Mutating a nanobody against an acyl carrier protein

The target is an acyl carrier protein from Hyphomicrobiales: MSTSTTKLADIIREALELPDTYPADKLMYSETPGWDSLAHMRIVAAVEEHFNIMMELDDITDFSDYDKGRAILIRHGV

The starting binder is a nanobody (VHH): EVQLVESGGGLVQAGGSLRLSCVASGITIGTHSMAWYRQPPGNERDWVATIRGDAIYYADSVKGRFTVSRDNAKNTLYLQMNSLEPEDTATYYCWDGKRRIWGQGTLVTVSS

The predicted pose of the binder on its target:
Amino acid sequence: MSTSTTKLADIIREALELPDTYPADKLMYSETPGWDSLAHMRIVAAVEEHFNIMMELDDITDFSDYDKGRAILIRHGV
Amino acid sequence: EVQLVESGGGLVQAGGSLRLSCVASGITIGTHSMAWYRQPPGNERDWVATIRGDAIYYADSVKGRFTVSRDNAKNTLYLQMNSLEPEDTATYYCWDGKRRIWGQGTLVTVSS
Repeated sequence: MSTSTTKLADIIREALELPDTYPADKLMYSETPGWDSLAHMRIVAAVEEHFNIMMELDDITDFSDYDKGRAILIRHGV
Repeated sequence: EVQLVESGGGLVQAGGSLRLSCVASGITIGTHSMAWYRQPPGNERDWVATIRGDAIYYADSVKGRFTVSRDNAKNTLYLQMNSLEPEDTATYYCWDGKRRIWGQGTLVTVSS
């Protein structure tokens, strides 16, 4: 899963102004610097645009960290 | 040319204090995200602290000992490090989130 999972981490890093080397397993809502509710919706929008998916409310509320984001992408076939 | 230049590192005994500076040129540090990271010898670069607008975040390992601040008049980001421990030994890097650039690093060595 290198391409999709790599791009997911990059989307989050770019939205939060984090370095390209920030560990993906430490990308967590409300813990990672700058990942507040406003940034969360920017991240969701960027993920939807890049992967051409529409996250439902349950997806948005479930998207609490990088691993959860990977699971959401899998459920959407990406 | 956009640059970040760290200074203030050196050798200090455990329990001591240092203040690091990161002077930006070619960019105004304003209110966008800036951060301190550190790379202990032989290890990966670890997050230390972030300032974004008025919000300030610290890694658990430095809370209560380190303070980040910025001085817009001097275009400088600071890291005040108190109660230093040998595990704080690292090269400290300044990160500018808007331009996505690193400084060159400044070495801090904490001896026991």

The site on the target comprises helix residue L16, loop residues E17, L18, P19, D20 and Y22, and a second loop stretch from S30 to D36. All structures and outcomes here come from computational prediction, and none has been confirmed by experiment. Numbering runs sequentially along each chain and follows no antibody scheme. Every mutation is in the binder, and each variant is made from and compared with the best design so far, called the reference.

What does R to F at position 52, in CDR2, do?

Result: The variant is a better predicted binder and becomes the reference. The starting design cannot be placed reliably on the target, whereas F52 now rests against target E17 and G34. A flat ring probably suits the exposed backbone around a glycine better than a flexible, charged arginine does.

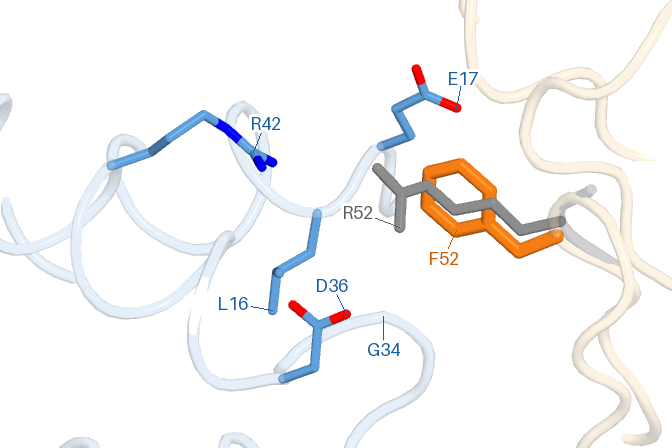
R to F at position 52, with the old side chain gray, the new one orange, and target L16, E17, G34, D36 and R42 blue. Here and below, any dashes link polar atoms that lie close in one sampled model; a bond that most other predictions lack is treated as absent in the text.

How does T to S at position 31, in CDR1, fare?

Result: Predicted binding is about the same, so T31 stays. Neither residue keeps steady contact with the target, which may be why losing a methyl group matters little.

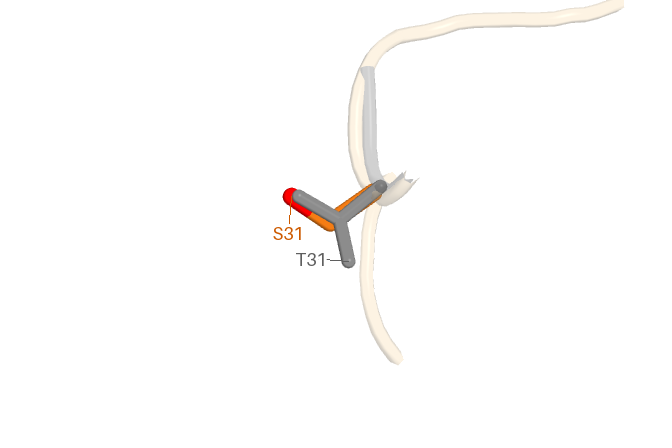
T to S at position 31, with no target residue near enough to draw.

What about S to G at position 33 in CDR1, with Y to I at position 57 in CDR2?

Result: This is a much poorer predicted binder. In the reference, S33 lies against target E17 and makes a backbone hydrogen bond to it, while Y57 covers target P33. The variant has no dependable placement. Glycine may loosen the loop, and isoleucine lacks an aromatic face for the proline, but the effects cannot be separated.

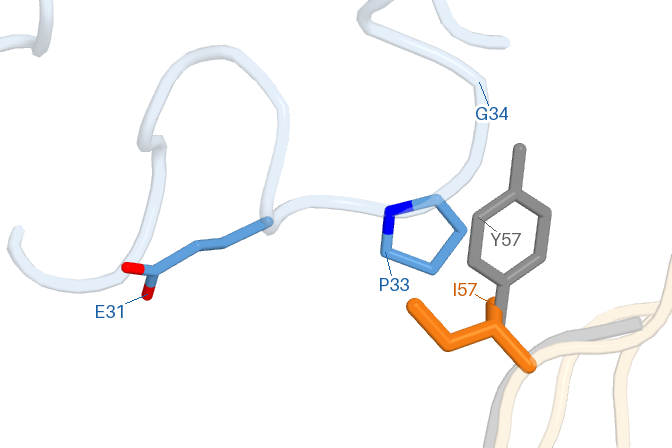
Y to I at position 57, overlaid on the reference pose, with target E31, P33 and G34.

What follows from F to I at position 52 and Y to P at position 57?

Result: The pair gives a far poorer predicted binder. The rings that meet target E17, G34 and P33 are gone, and no clear binding mode remains. Lost aromatic surface could be responsible, as could proline's constraint on the CDR2 backbone.

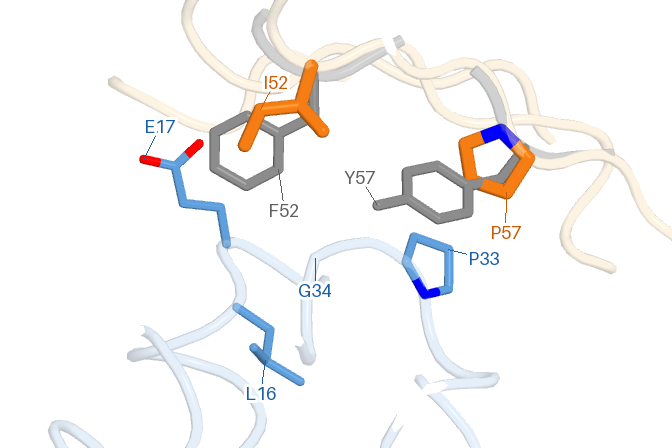
F to I at position 52 and Y to P at position 57, overlaid on the reference pose, with target L16, E17, P33 and G34.

How do S to Y at position 33 and Y to K at position 57 compare with the reference?

Result: They make a much poorer predicted binder, whose position on the target is uncertain. Tyrosine may be too bulky where serine meets target E17, and lysine offers target P33 a charged chain in place of a ring.

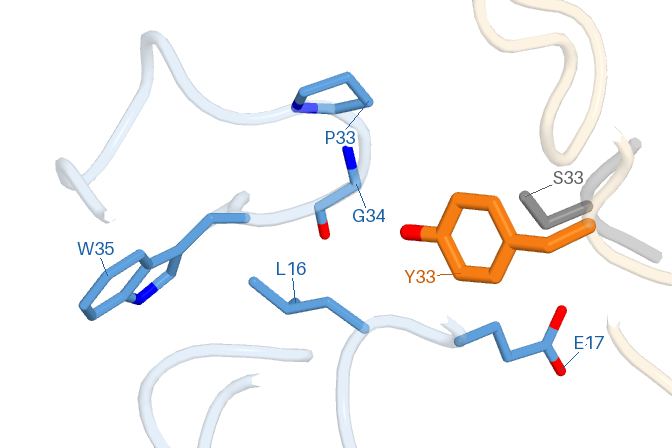
S to Y at position 33, overlaid on the reference pose, with target L16, E17, P33, G34 and W35.

What happens with H to Y at position 32 in CDR1 and Y to L at position 57?

Result: The variant is a far poorer predicted binder and does not dock convincingly. In the reference, H32 only grazes target E17, while Y57 sits on target P33. Leucine may be an inadequate substitute for the ring, though the larger residue at 32 could also be at fault.

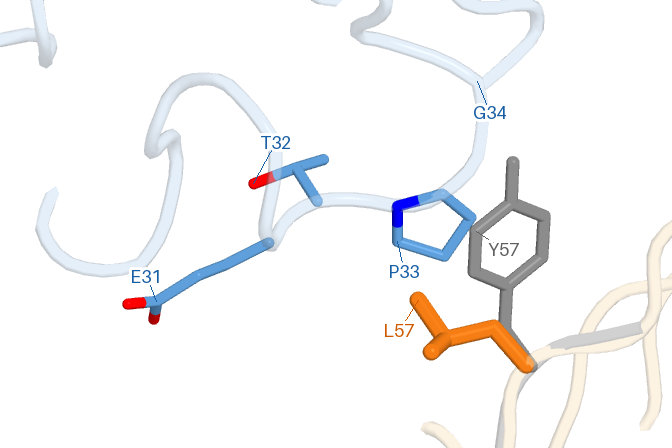
Y to L at position 57, overlaid on the reference pose, with target E31, T32, P33 and G34.

What is the effect of A to E at position 55, in CDR2?

Result: This mutation alone yields a much poorer predicted binder, with no reliable placement. A55 has no steady target contact, so lost contacts do not explain it. One possibility is repulsion between the new carboxylate and nearby target D36.

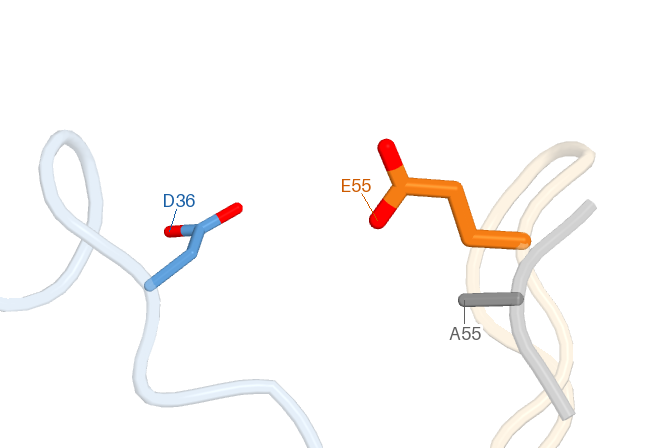
A to E at position 55, with target D36.

What of Y to G at position 57, together with G to Q at position 97 in CDR3?

Result: A far poorer predicted binder emerges, without a settled pose. Glycine at 57 leaves no side chain to cover target P33. Glutamine adds bulk where G97 just brushes target E17, so either change could contribute.

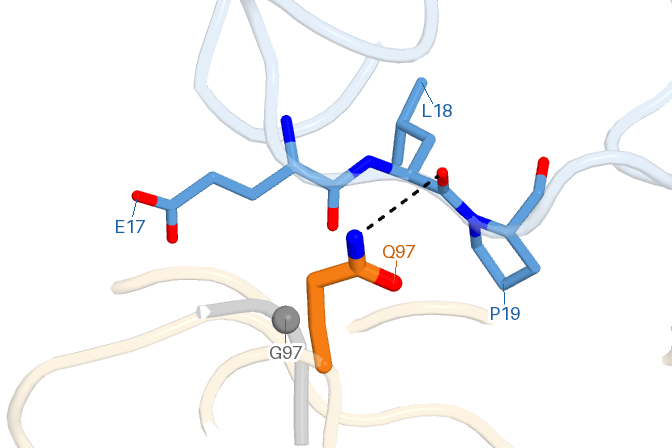
G to Q at position 97, with target E17, L18 and P19.

How does the design respond to Y to W at position 57 and R to H at position 99 in CDR3?

Result: It is a better predicted binder, and both mutations carry forward. W57 keeps the tyrosine's contact with target P33 and also reaches G34, while position 99 has no lasting contact before or after. The broader indole ring is a plausible cause, although it is not tested alone.

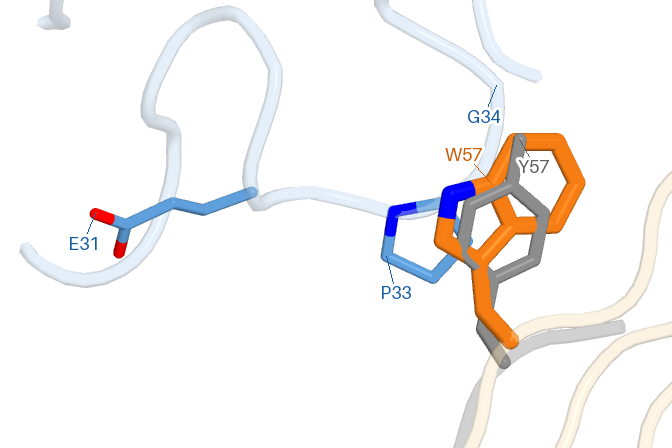
Y to W at position 57, with target E31, P33 and G34.

What do S to L at position 33 and R to M at position 100 in CDR3 do?

Result: Together they produce a much poorer predicted binder that cannot be placed with confidence. R100 in the reference forms a salt bridge with target D20 and a hydrogen bond to the backbone of target L18, and methionine's side chain can replace neither. Leucine may also crowd the spot where S33 meets target E17.

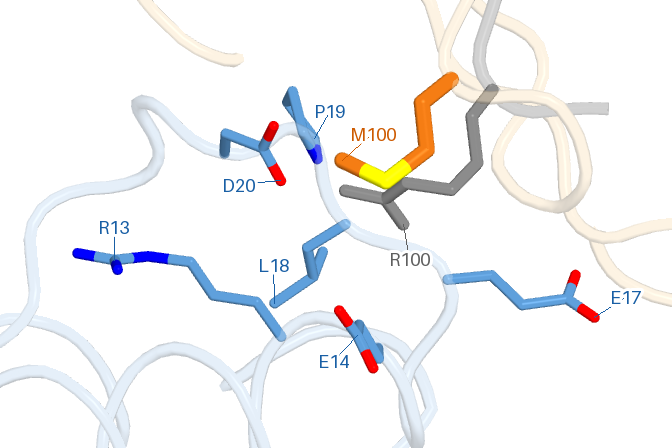
R to M at position 100, overlaid on the reference pose, with target residues including E17, L18, P19 and D20.

And F to S at position 52 with G to T at position 97?

Result: This variant is a far poorer predicted binder, with no well-defined pose. Serine removes the ring lying against target E17, and threonine puts a branched side chain where glycine lightly meets the same residue. Either could disturb the fit.

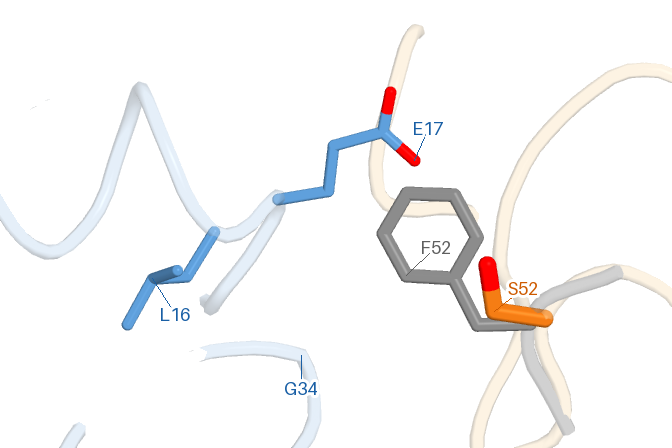
F to S at position 52, overlaid on the reference pose, with target L16, E17 and G34.

What comes of I to F at position 29 in CDR1 and D to S at position 54 in CDR2?

Result: The outcome is a better predicted binder, which becomes the reference. Neither position holds a steady target contact in either design, but binder F52 gains one with target L16. The mutations may adjust the loops, or removing a negative charge may help near an acidic site. The contacts do not show which mutation matters.

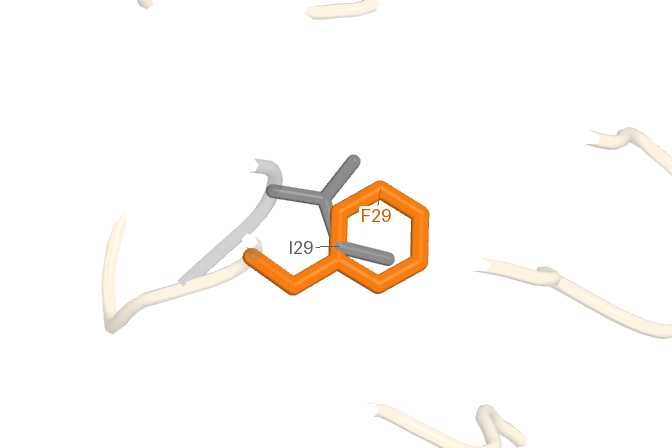
I to F at position 29, with no target residue near enough to draw.

How does F to L at position 52 turn out?

Result: With leucine, the design is a much poorer predicted binder. F52 lies against target L16, E17 and G34, whereas L52 only skims G34. Since this mutation comes alone, it suggests that hydrophobicity is not enough and that the ring's reach and flat shape matter.

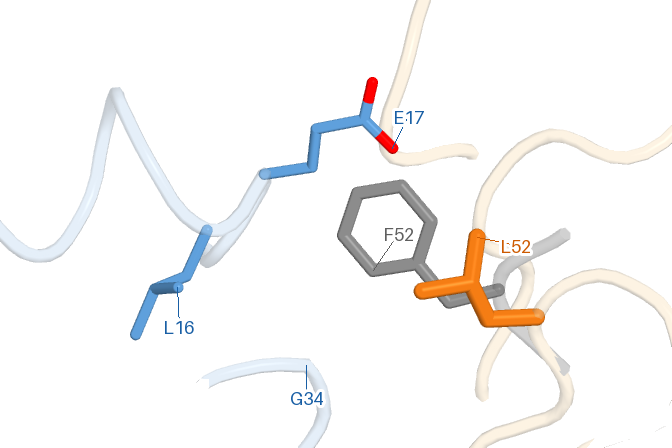
F to L at position 52, with target L16, E17 and G34.

What does S to R at position 33 bring?

Result: It gives a far poorer predicted binder. Arginine might seem a natural partner for target E17, yet the snug contact and backbone hydrogen bond of S33 give way to an uncertain pose. Space is probably tight here, which fits the tyrosine and leucine variants, while the glycine variant hints that smallness alone may not suffice.

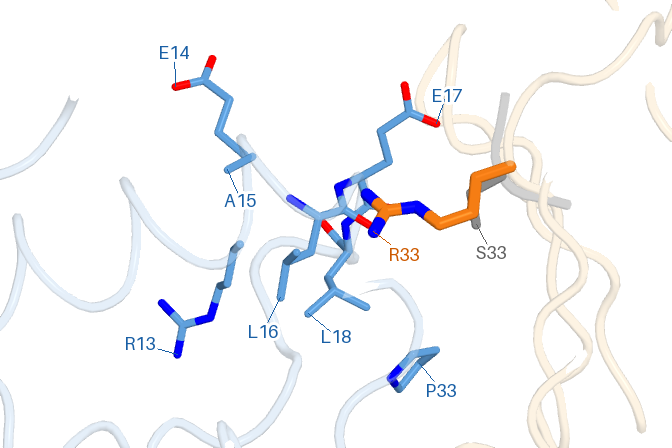
S to R at position 33, overlaid on the reference pose, with target residues including L16, E17, L18 and P33.

What about T to F at position 50, in CDR2?

Result: The variant is a much poorer predicted binder and loses its defined placement. T50 touches target P33, which binder W57 also covers, so a phenyl ring probably has no room there.

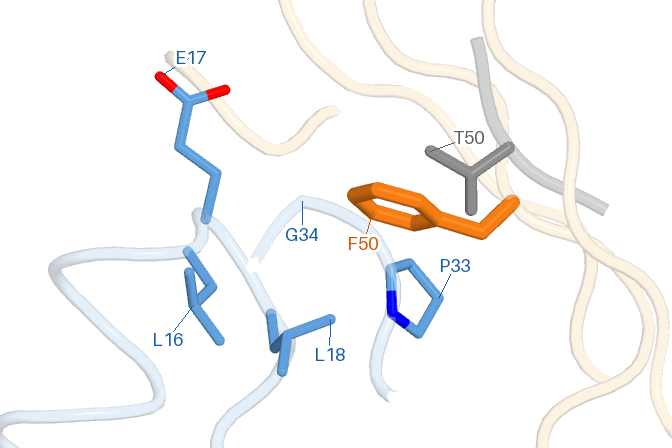
T to F at position 50, with target L16, E17, L18, P33 and G34.

What is the effect of W to Y at position 95, in CDR3?

Result: Tyrosine makes this a far poorer predicted binder. Both rings contact target L18 and P19, but only tryptophan forms a hydrogen bond to the backbone of target E17. Binder F52 also loses touch with target L16. The indole NH likely supplies a precisely placed donor that the tyrosine hydroxyl cannot mimic.

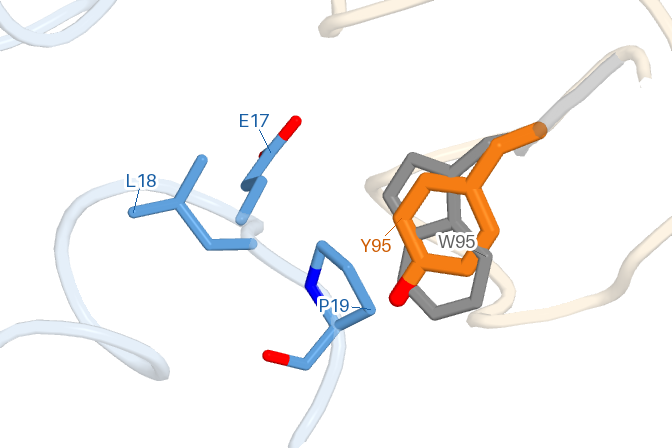
W to Y at position 95, with target E17, L18 and P19.

How do M to V at position 34 in CDR1 and I to L at position 56 in CDR2 fare?

Result: They give a better predicted binder, and both enter the reference. Neither position steadily touches the target before or after, so direct contacts leave the gain unexplained. As neighbours of binder S33 and W57, they may affect how those residues are presented.

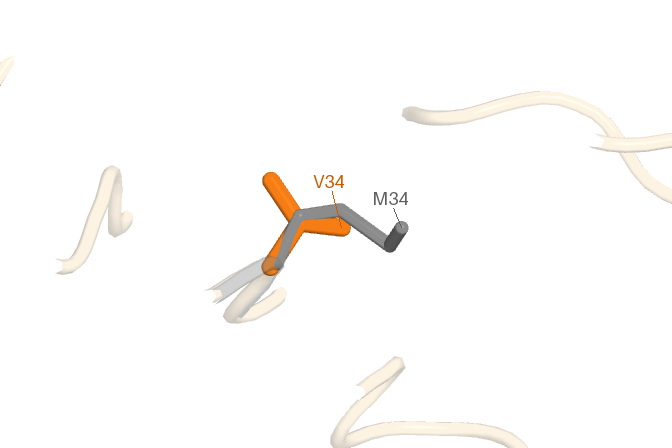
M to V at position 34, with no target residue near enough to draw.

What happens with V to M at position 34 and F to R at position 52?

Result: Restoring these starting residues makes a much poorer predicted binder. Position 34 still has no steady target contact. R52 touches target G34, hydrogen bonds to its backbone and forms a salt bridge with target D36, and binder S33 gains a hydrogen bond to target E17. However, R52 gives up the ring's contacts with L16 and E17 and sits near the like charge of target R42. Binder W57 also loses its reference contacts with target S30, E31 and T32. The new polar bonds apparently do not repay these costs, though the change at 34 may contribute.

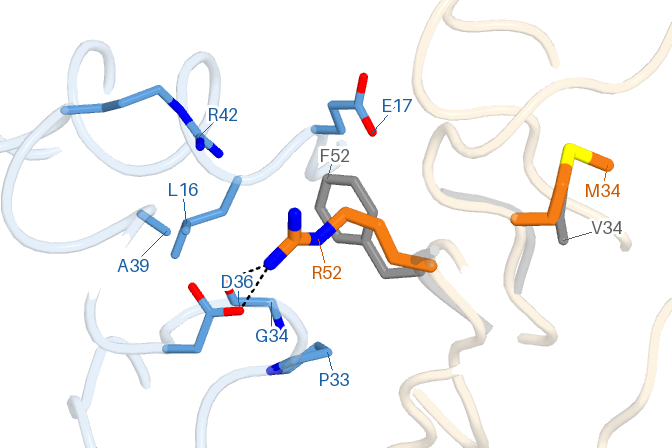
F to R at position 52 and V to M at position 34, with target residues including L16, E17, G34, D36 and R42.

What does W to K at position 95 do?

Result: The variant is a far poorer predicted binder, with no trustworthy pose. Lysine lacks the broad ring that covers target L18 and P19, and its flexible amine is probably a poor replacement for the rigid donor to the E17 backbone.

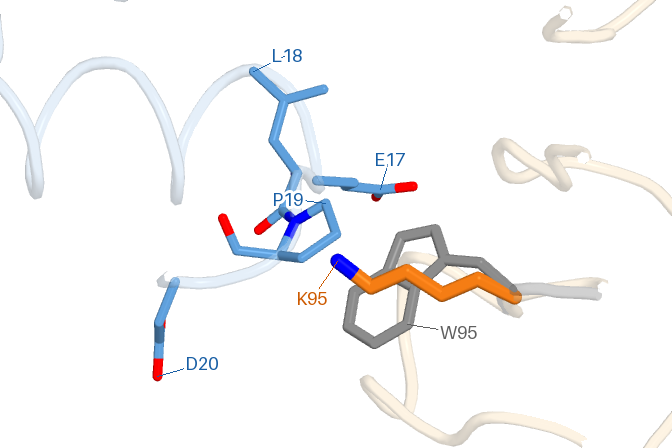
W to K at position 95, overlaid on the reference pose, with target E17, L18, P19 and D20.

The best design overall is a far better predicted binder than the start and has a confidently modelled interface. It carries the new residues F29, V34, F52, S54, L56, W57 and H99.

Its sequence is: EVQLVESGGGLVQAGGSLRLSCVASGITFGTHSVAWYRQPPGNERDWVATIFGSALWYADSVKGRFTVSRDNAKNTLYLQMNSLEPEDTATYYCWDGKHRIWGQGTLVTVSS

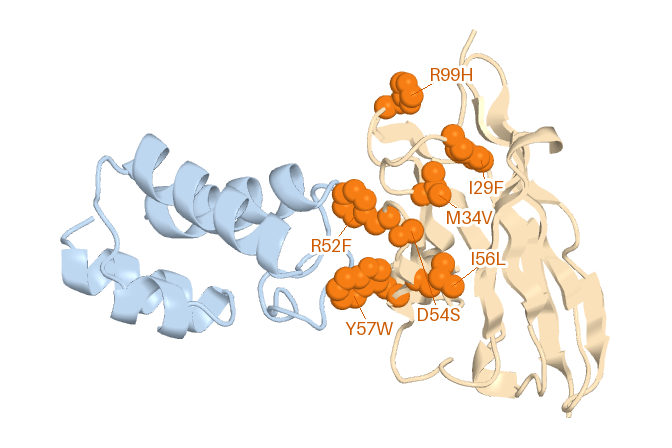
The whole final complex, with the target pale blue, the binder pale orange and the side chains that differ from the start as orange spheres.

What does this target want from a binder? In CDR2, the predictions favor aromatic rings: phenylalanine at 52 against target L16, E17 and G34, and tryptophan at 57 along target S30 to G34. Beside them they favor compact residues, with serine at 33 against target E17 and threonine at 50 against target P33.

In CDR3, they favor tryptophan at 95, which covers target L18 and P19 while bonding to the E17 backbone. Arginine at 100 engages target D20 and the L18 backbone, although it is never changed alone. Framework aromatics, left unmutated, complete the modelled interface: binder Y37 meets target P19 and Y22, binder W47 meets target Y22 and P33, and binder W102 meets target P19.

The predictions disfavor bulk at 33 or 50, glutamate at 55, non-aromatic residues at 52, and even tyrosine at 95. Variants that lose the ring at 57 or enlarge G97 also fare badly, though always alongside another mutation. Overall, the predictions favor rings laid over the target's prolines and exposed backbone, with small neighbours that leave them room.